The target is a SEA domain-containing protein: MEITVALASVAVPPSSVQGSDREIALNAIRQDLYEEAKAQCPILSKVYEATCRVTSVNIFRSQAVTKDGPPSFSITGTAKYELKTSDSDTKQ

The starting antibody Fv (heavy chain H:, light chain L:, target residues unprefixed, each chain numbered sequentially): VH: QVQLVQSGAEVKKPGSSVKVSCKASGYTSDRYVFSWVRQAPGQGLEYLGYIIPIASWTNYNEKFKGRVTITADKSTSTAYMELSSLRSEDTAVYYCARADRLIMYLSEKIVWGQGTMVTVSS VL: DVVMTQSPLSLPVTLGQPASISCRSSQSLLFGNSFSQLNWFQQRPGQSPRRLIYKGSERASGVPDRFSGSGSGTDFTLKISRVEAEDVGVYYCMQSKQFPPTFGQGTKLEIK

This is the structural model for those sequences.
């Protein structure tokens, strides 16, 4: 069974960070999203009584056009999980 | 365990500036956010802005953008909030808060300082 | 800015009885179909705020299970199943979907 979980979305002010400082902040955001993705499996395993593994993490950004200011960005994370109940339930 | 200790109360005249400090102890993660929030006497809470110290990334509530400056010193784990051109309406308790994630609503813990009373009177 | 409206603003409650506080936002706080970006804070007399609930319904670490958050989108409720003396204080909802975060006006809970 496969489940997709929305992890987070965070707005990024486009003019507040330039060059290397921008990349440092973006990498730190990615780390938070990966850690959140990892944290979901214990919760999912307990709820579904199944083994859980992360199969993918998708981190994407979009640009919002603003009328009177610089464009803004959002960083959004989603993750997919594989949940497996015991195949030993093949009690046949 | 993280604790936040803020600088002491201040009495200021209109038109002056105040700078409040917030020192964190007991935690070493470099992925954290300091936020500043104020509370006027008998009133609710109002968000001023934040800093992400690892990248010196700041964001300010537009209401205060021309008057507020938030900085941090990573070597001392201390954040600062400076508010300029003070008015009587700026009389409030000023709180710092620290989240252990850059995406604050994902943080399990948010730690608050004890608050700093700033009184603006003529 | 997102406007947050709480009711009631004053809530006298008898010890051991339930309490319920409503919060309404001017915009949906849903993130996808996963959770609402809504927080509840408690401020005891003379103390700093303390987060009780995040993501609309998740209890923060160390918060007693008599506190629960419910609701989705624009309408939210904080419930205390059995009020204790230590629950006296002001309760705030806060949205974190749109910068700047904004708070409700507060609900003062008192023991009758």
């Amino acid at each position: 069974m496969e489940i997709t979980v929305a992890l987070a979305s965070v707005a990024v002010p486009p003019s507040s960070v330039q060059g290397s400082d921008r990349e440092i902040a973006l990498n730190a955001i990615r780390q938070d999203l990966y850690e959140e993705a990892k944290a979901q499996c214990p919760i999912l395993s307990k709820v579904y009584e199944a083994t859980c593994r992360v199969t993918s993490v998708n981190i994407f950004r979009s640009q919002a056009v603003t009328k009177d200011g610089p464009p803004s960005f959002s960083i959004t994370g989603t993750a997919k999980y594989e949940l497996k109940t015991s195949d030993s339930d093949t009690k046949q | 365990q993280v604790q936040l200790v803020q600088s002491g109360a201040e009495v200021k005249k209109p038109g002056s500036s105040v700078k409040v400090s917030c020192k964190a102890s007991g935690y070493t993660s470099d992925r954290y956010v300091f936020s500043w929030v104020r509370q006027a006497p008998g009133q609710g809470l109002e968000y001023l802005g934040y800093i992400i110290p690892i990248a010196s990334w700041t964001n300010y509530n537009e209401k205060f953008k021309g008057r507020v400056t938030i900085t941090a010193d990573k070597s001392t784990s201390t954040a600062y909030m400076e508010l300029s051109s003070l008015r009587s309406e700026d009389t409030a308790v000023y709180y710092c808060a620290r989240a252990d994630r850059l995406i604050m609503y994902l943080s399990e813990k948010i730690v608050w300082g004890q608050g700093t009373m700033v009184t603006v009177s003529s | 800015d997102v406007v947050m409206t709480q009711s009631p603003l004053s809530l006298p409650v008898t010890l051991g009885q339930p309490a319920s506080i409503s919060c309404r936002s001017s915009q949906s706080l849903l993130f996808g179909n996963s959770f609402s970006q809504l927080n509840w804070f408690q401020q005891r007399p003379g103390q700093s705020p303390r987060r009780l609930i995040y993501k609309g319904s998740e209890r923060a670490s160390g918060v007693p299970d008599r506190f629960s958050g419910s609701g989705s989108g624009t309408d939210f409720t904080l419930k205390i199943s059995r009020v204790e003396a230590e629950d006296v204080g002001v309760y705030y909802c806060m949205q974190s979907k749109q910068f700047p975060p904004t708070f409700g006006q507060g609900t003062k809970l008192e023991i009758k």

All structures and outcomes here are computed predictions, not measurements.

## Candidate 1

Would H:S29D/H:L102P/L:F31L/L:Q37L make the binder better?

Prediction: Probably not; it looks far worse. Originally, the H:L102 backbone hydrogen-bonds to D32, and L:F31 lies against L7, A8, S9 and T76. The variant cannot be placed reliably. Proline lacks a backbone NH and may break the D32 bond, though that change is not isolated.

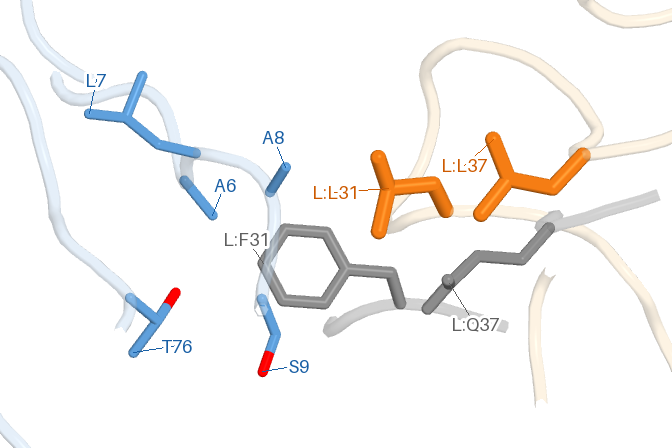
L:F31L/L:Q37L near A6, L7, A8, S9 and T76, with old side chains gray, new ones orange and target residues blue. Throughout, dashed lines are the polar contacts of just the one model drawn; the discussion ignores those that don't recur across predictions.

## Candidate 2

True or false: with H:I52M/H:S56N/H:L102A/L:F31L, predicted binding falls below that of the starting design?

Prediction: False; it improves greatly, and these changes carry forward. The binder shifts. H:M52 reaches A25 and H:N56 makes a backbone hydrogen bond with S20, where their predecessors had no steady contact. H:A102 keeps A28 and the D32 bond while adding I29, and H:A55 gains a backbone bond to D21. L:L31 retains only S9. The smaller alanine may let the target helix settle closer.

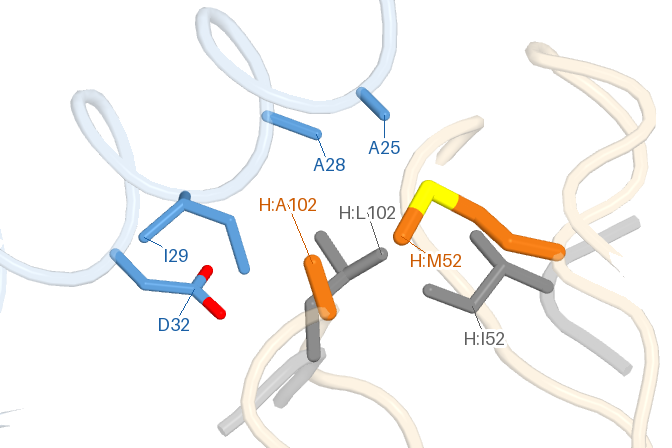
H:L102A/H:I52M beside A25, A28, I29 and D32.

## Candidate 3

Is H:Y50I/H:A55T/H:Y105D/L:F99I a stronger predicted binder than the best design so far?

Prediction: No, much weaker, with no dependable pose. H:A55 sits against I24 and A25, where branched threonine may crowd. Aspartate removes the H:Y105 ring covering A8, and isoleucine replaces the L:F99 ring on P13.

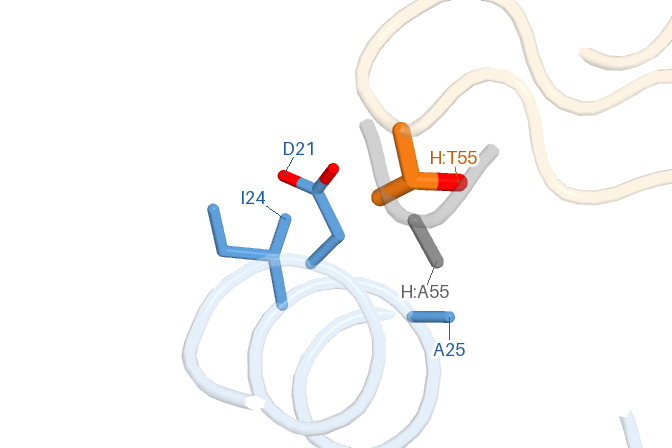
H:A55T beside D21, I24 and A25.

## Candidate 4

How does H:R31H/H:W57Y/H:T58Q/H:Y105N affect modelled binding?

Prediction: Very unfavourably; no convincing complex emerges. Histidine, shorter and mostly neutral, probably cannot replace the H:R31 salt bridges to D32 and E35. The broad contact of H:W57, including V12, P14 and A25, is also at risk.

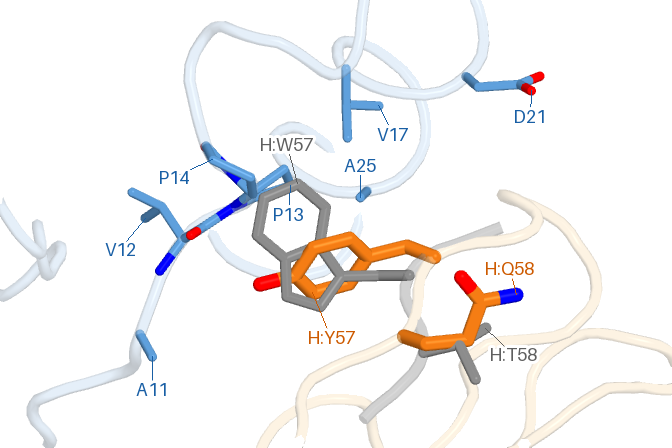
H:W57Y/H:T58Q near V12, P13, P14, V17 and A25.

## Candidate 5

Does H:M52V/H:A55Y leave predicted binding better or worse?

Prediction: Far worse, and the binder's placement becomes uncertain. Both replaced residues touch A25. Valine may fall short of it, while bulky tyrosine may push the loop backbone away from D21.

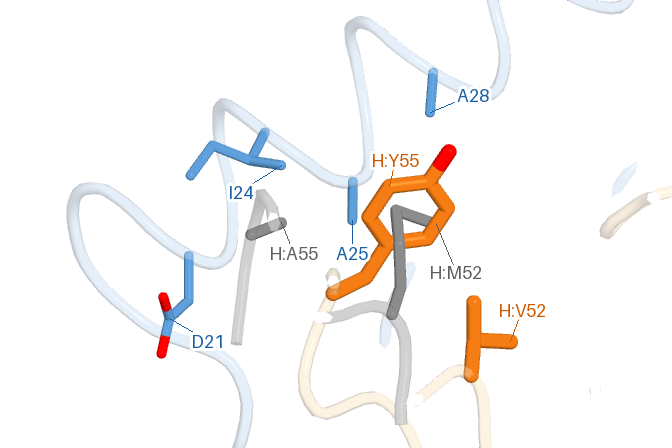
H:A55Y/H:M52V beside D21, I24, A25 and A28.

## Candidate 6

With H:I54K/H:R101N, would the binder be expected to hold on more firmly?

Prediction: No, much less firmly, with no reliable pose. Lysine brings charge to the nonpolar contact with I24, and neutral asparagine cannot make the H:R101 salt bridges to D32 and E35. Either could be responsible.

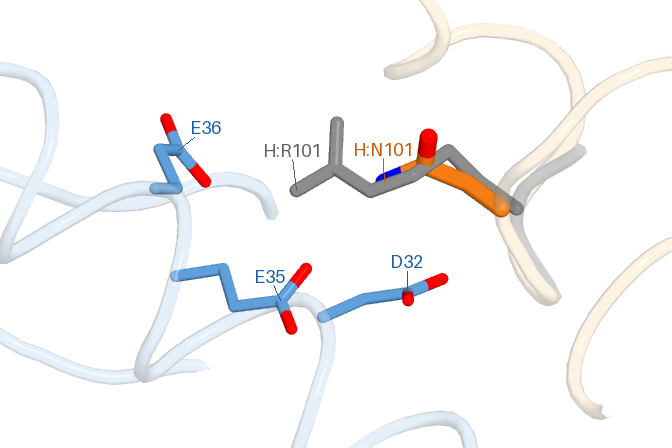
H:R101N beside D32, E35 and E36.

## Candidate 7

Would H:N56Q/H:A102F improve the binder?

Prediction: Probably not; it looks worse. H:Q56 loses the S20 bond. H:F102 keeps I29 and D32 but trades A28 for V10. The binder shifts and the H:A55 bond to D21 disappears, perhaps because the ring needs more room.

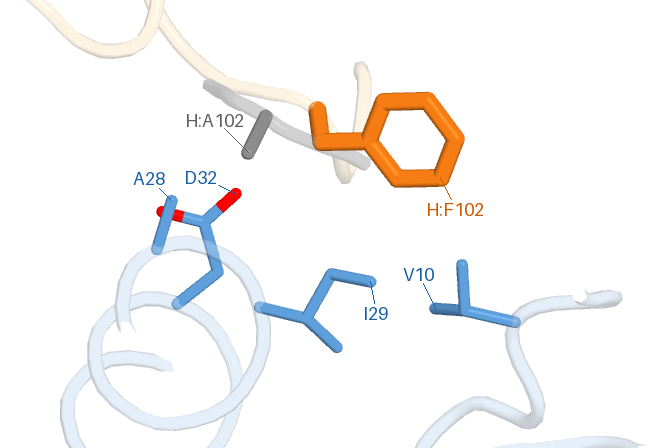
H:A102F among V10, A28, I29 and D32.

## Candidate 8

True or false: H:W57D/H:T58F/H:A102R/H:I103N weakens predicted binding?

Prediction: True, severely; no trustworthy pose remains. H:A102 and H:I103 meet a nonpolar surface of V10, A28, I29 and L33, which probably suits neither arginine nor asparagine. Aspartate also removes the large H:W57 ring.

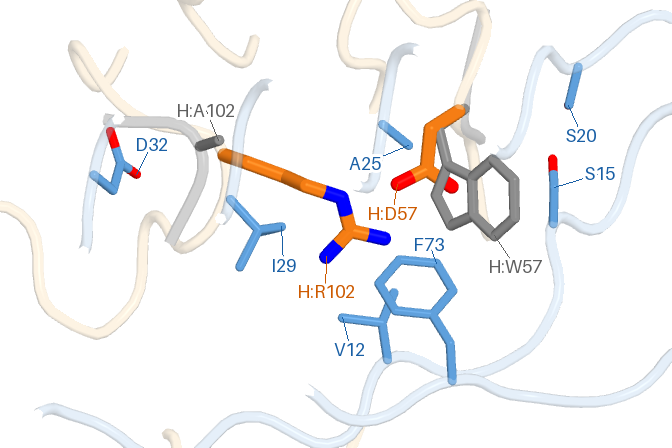
H:W57D/H:A102R, laid onto the earlier design's pose, near V12, A25, I29 and D32.

## Candidate 9

Is H:M52L/H:A102N a stronger predicted binder than the best design so far?

Prediction: No, far weaker, and it cannot be placed with confidence. Asparagine's polar amide may be poorly satisfied against A28 and I29, and branched leucine may fit A25 less well than flexible methionine.

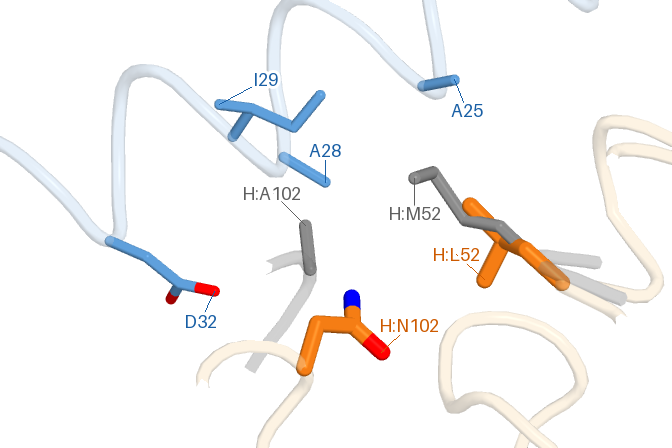
H:A102N/H:M52L beside A25, A28, I29 and D32.

## Candidate 10

What effect does H:Y32P/L:Q37N have on modelled binding?

Prediction: A favourable one, and both changes carry forward. Neither position steadily touches the target before or after, so their contacts do not explain the gain; altered loop shape might. Elsewhere, H:I103 gains A8, L:L31 gains A6 and H:W57 trades P14 for P13, while hydrogen bonds to Q31 and S20 disappear.

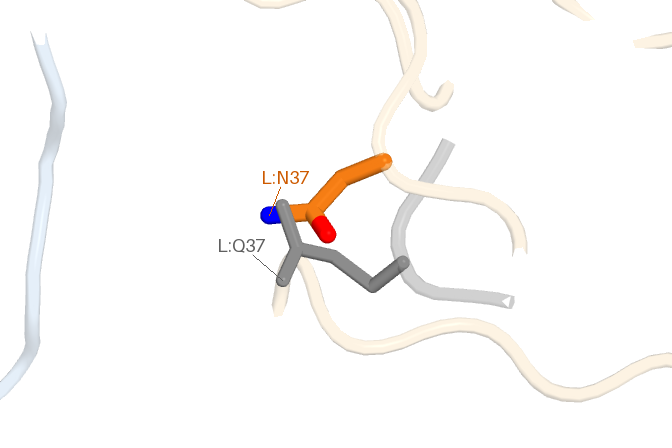
L:Q37N, with no target residue near enough to draw.

## Candidate 11

Does H:A55H/H:N56F/H:A102M/H:Y105Q leave predicted binding better or worse?

Prediction: Much worse, without a credible pose. Both alanines sit against the target helix, where larger replacements may not fit. Glutamine also removes the aromatic ring over A8.

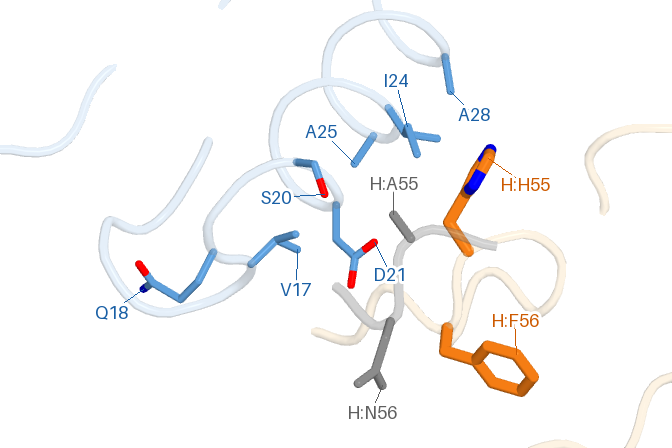
H:A55H/H:N56F near S20, D21, I24 and A25.

## Candidate 12

With H:A102F/H:L106I, would the modelled grip be firmer?

Prediction: No, less firm. H:F102 again exchanges A28 for V10, and H:N59 loses P13. H:I106 keeps E36 and adds A8, while L:F35 gains L7. The added packing apparently fails to compensate for a poorer fit.

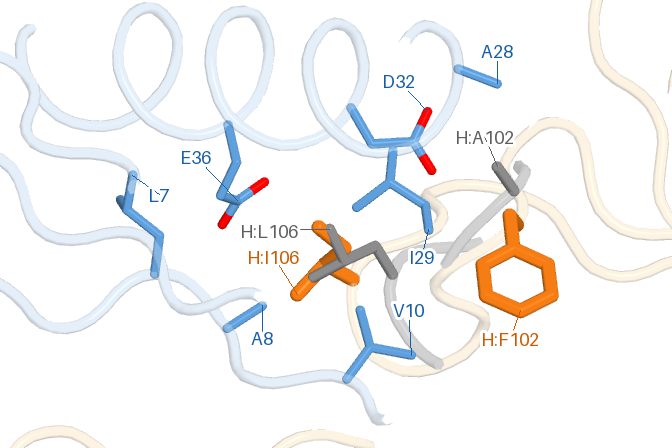
H:A102F/H:L106I near A8, V10, A28, I29, D32 and E36.

## Candidate 13

Would H:N56G/H:W57F/H:Y105A/L:L31P make the binder better?

Prediction: Probably not; it looks worse. H:G56 and H:A105 lose steady contact, and L:P31 only grazes A6 and L7. H:F57 gains V17 but gives up S16, S20 and R22, and the L:K55 salt bridge to E36 disappears. Thinner coverage of the target's loop and strand is a plausible cause.

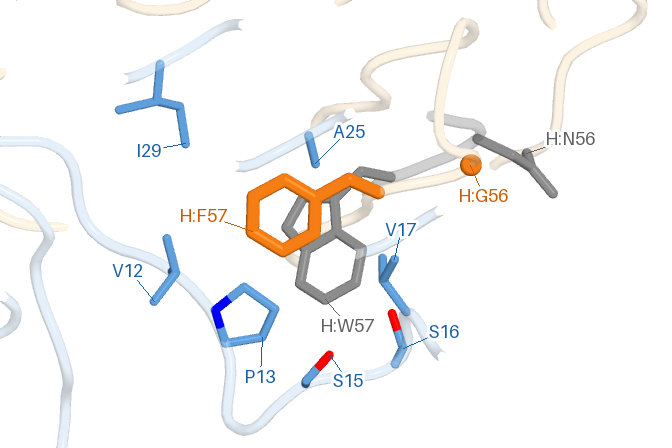
H:W57F/H:N56G near P13, S16, V17 and A25.

## Candidate 14

True or false: with H:W57Y/H:T58K, predicted binding falls below that of the best design so far?

Prediction: True, far below. H:Y57 keeps only A25, losing P13, S16, S20 and R22, and H:K58 finds no steady partner. Light-chain contacts with A6 and A8 also go. Tyrosine seems unable to span the loop and helix as tryptophan does, though lysine may contribute.

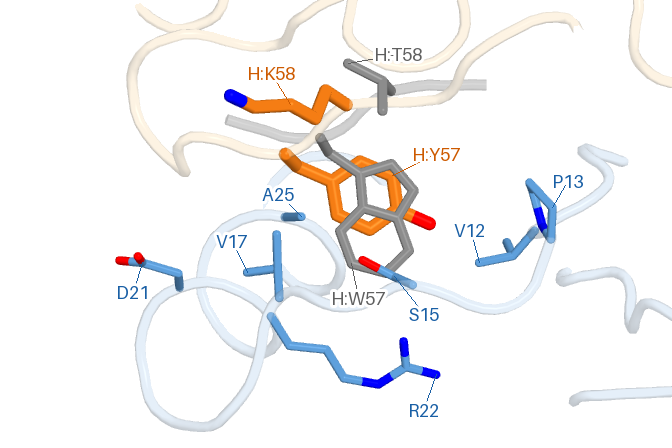
H:W57Y/H:T58K near P13, V17, R22 and A25.

## Candidate 15

Is H:N59S/H:L106I a stronger predicted binder than the best design so far?

Prediction: No, weaker. The shorter H:S59 only brushes P13, H:I106 trades E36 for A8, and H:W57 loses P13 and R22. Looser packing around P13 may explain the decline.

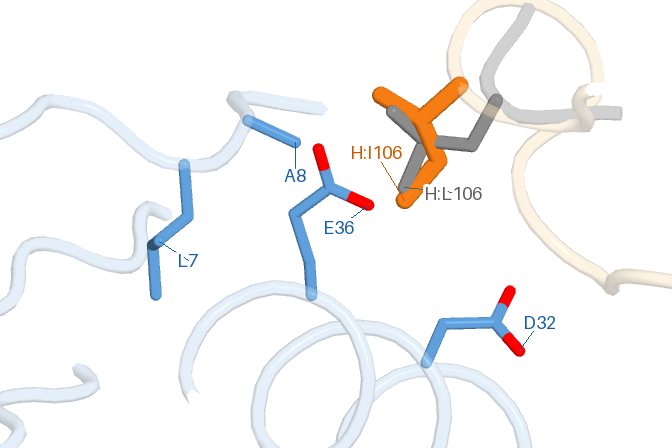
H:L106I near L7, A8, D32 and E36.

## What the predictions favour

The best design overall is candidate 10, carrying H:Y32P/H:I52M/H:S56N/H:L102A/L:F31L/L:Q37N: VH: QVQLVQSGAEVKKPGSSVKVSCKASGYTSDRPVFSWVRQAPGQGLEYLGYIMPIANWTNYNEKFKGRVTITADKSTSTAYMELSSLRSEDTAVYYCARADRAIMYLSEKIVWGQGTMVTVSS VL: DVVMTQSPLSLPVTLGQPASISCRSSQSLLLGNSFSNLNWFQQRPGQSPRRLIYKGSERASGVPDRFSGSGSGTDFTLKISRVEAEDVGVYYCMQSKQFPPTFGQGTKLEIK

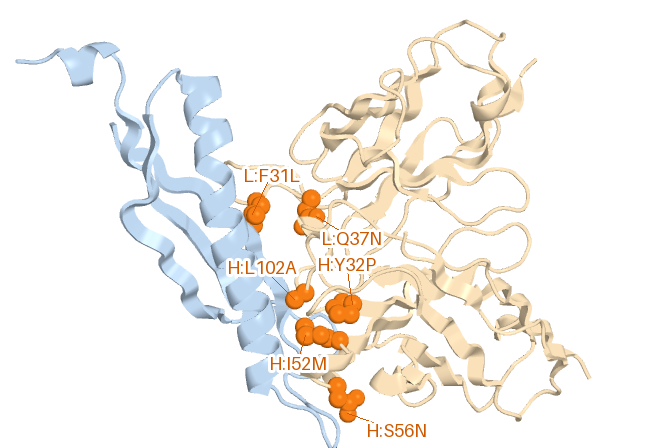
The final complex, with the target pale blue, the binder pale orange and side chains that differ from the start as orange spheres.

This design is predicted to bind far better than the start, with moderate confidence in its interface. Every candidate combines changes, so individual preferences are inferences.

Against the target helix, the predictions favour small alanines at H:55 and H:102, whose backbones bond to D21 and D32, supported by nonpolar H:M52, H:I54 and H:I103. Positive H:R31 pairs with D32 and E35, with H:R101 also against D32. The broad H:W57 ring links the P13 loop to the helix, while H:Y105 and L:L31 cover the strand around A8 and S9. H:L106 and L:K55 meet E36.

The predictions disfavour bulkier or polar replacements for those alanines, smaller residues at H:57, loss of the H:105 ring, and removal of the positive charges facing the acidic helix.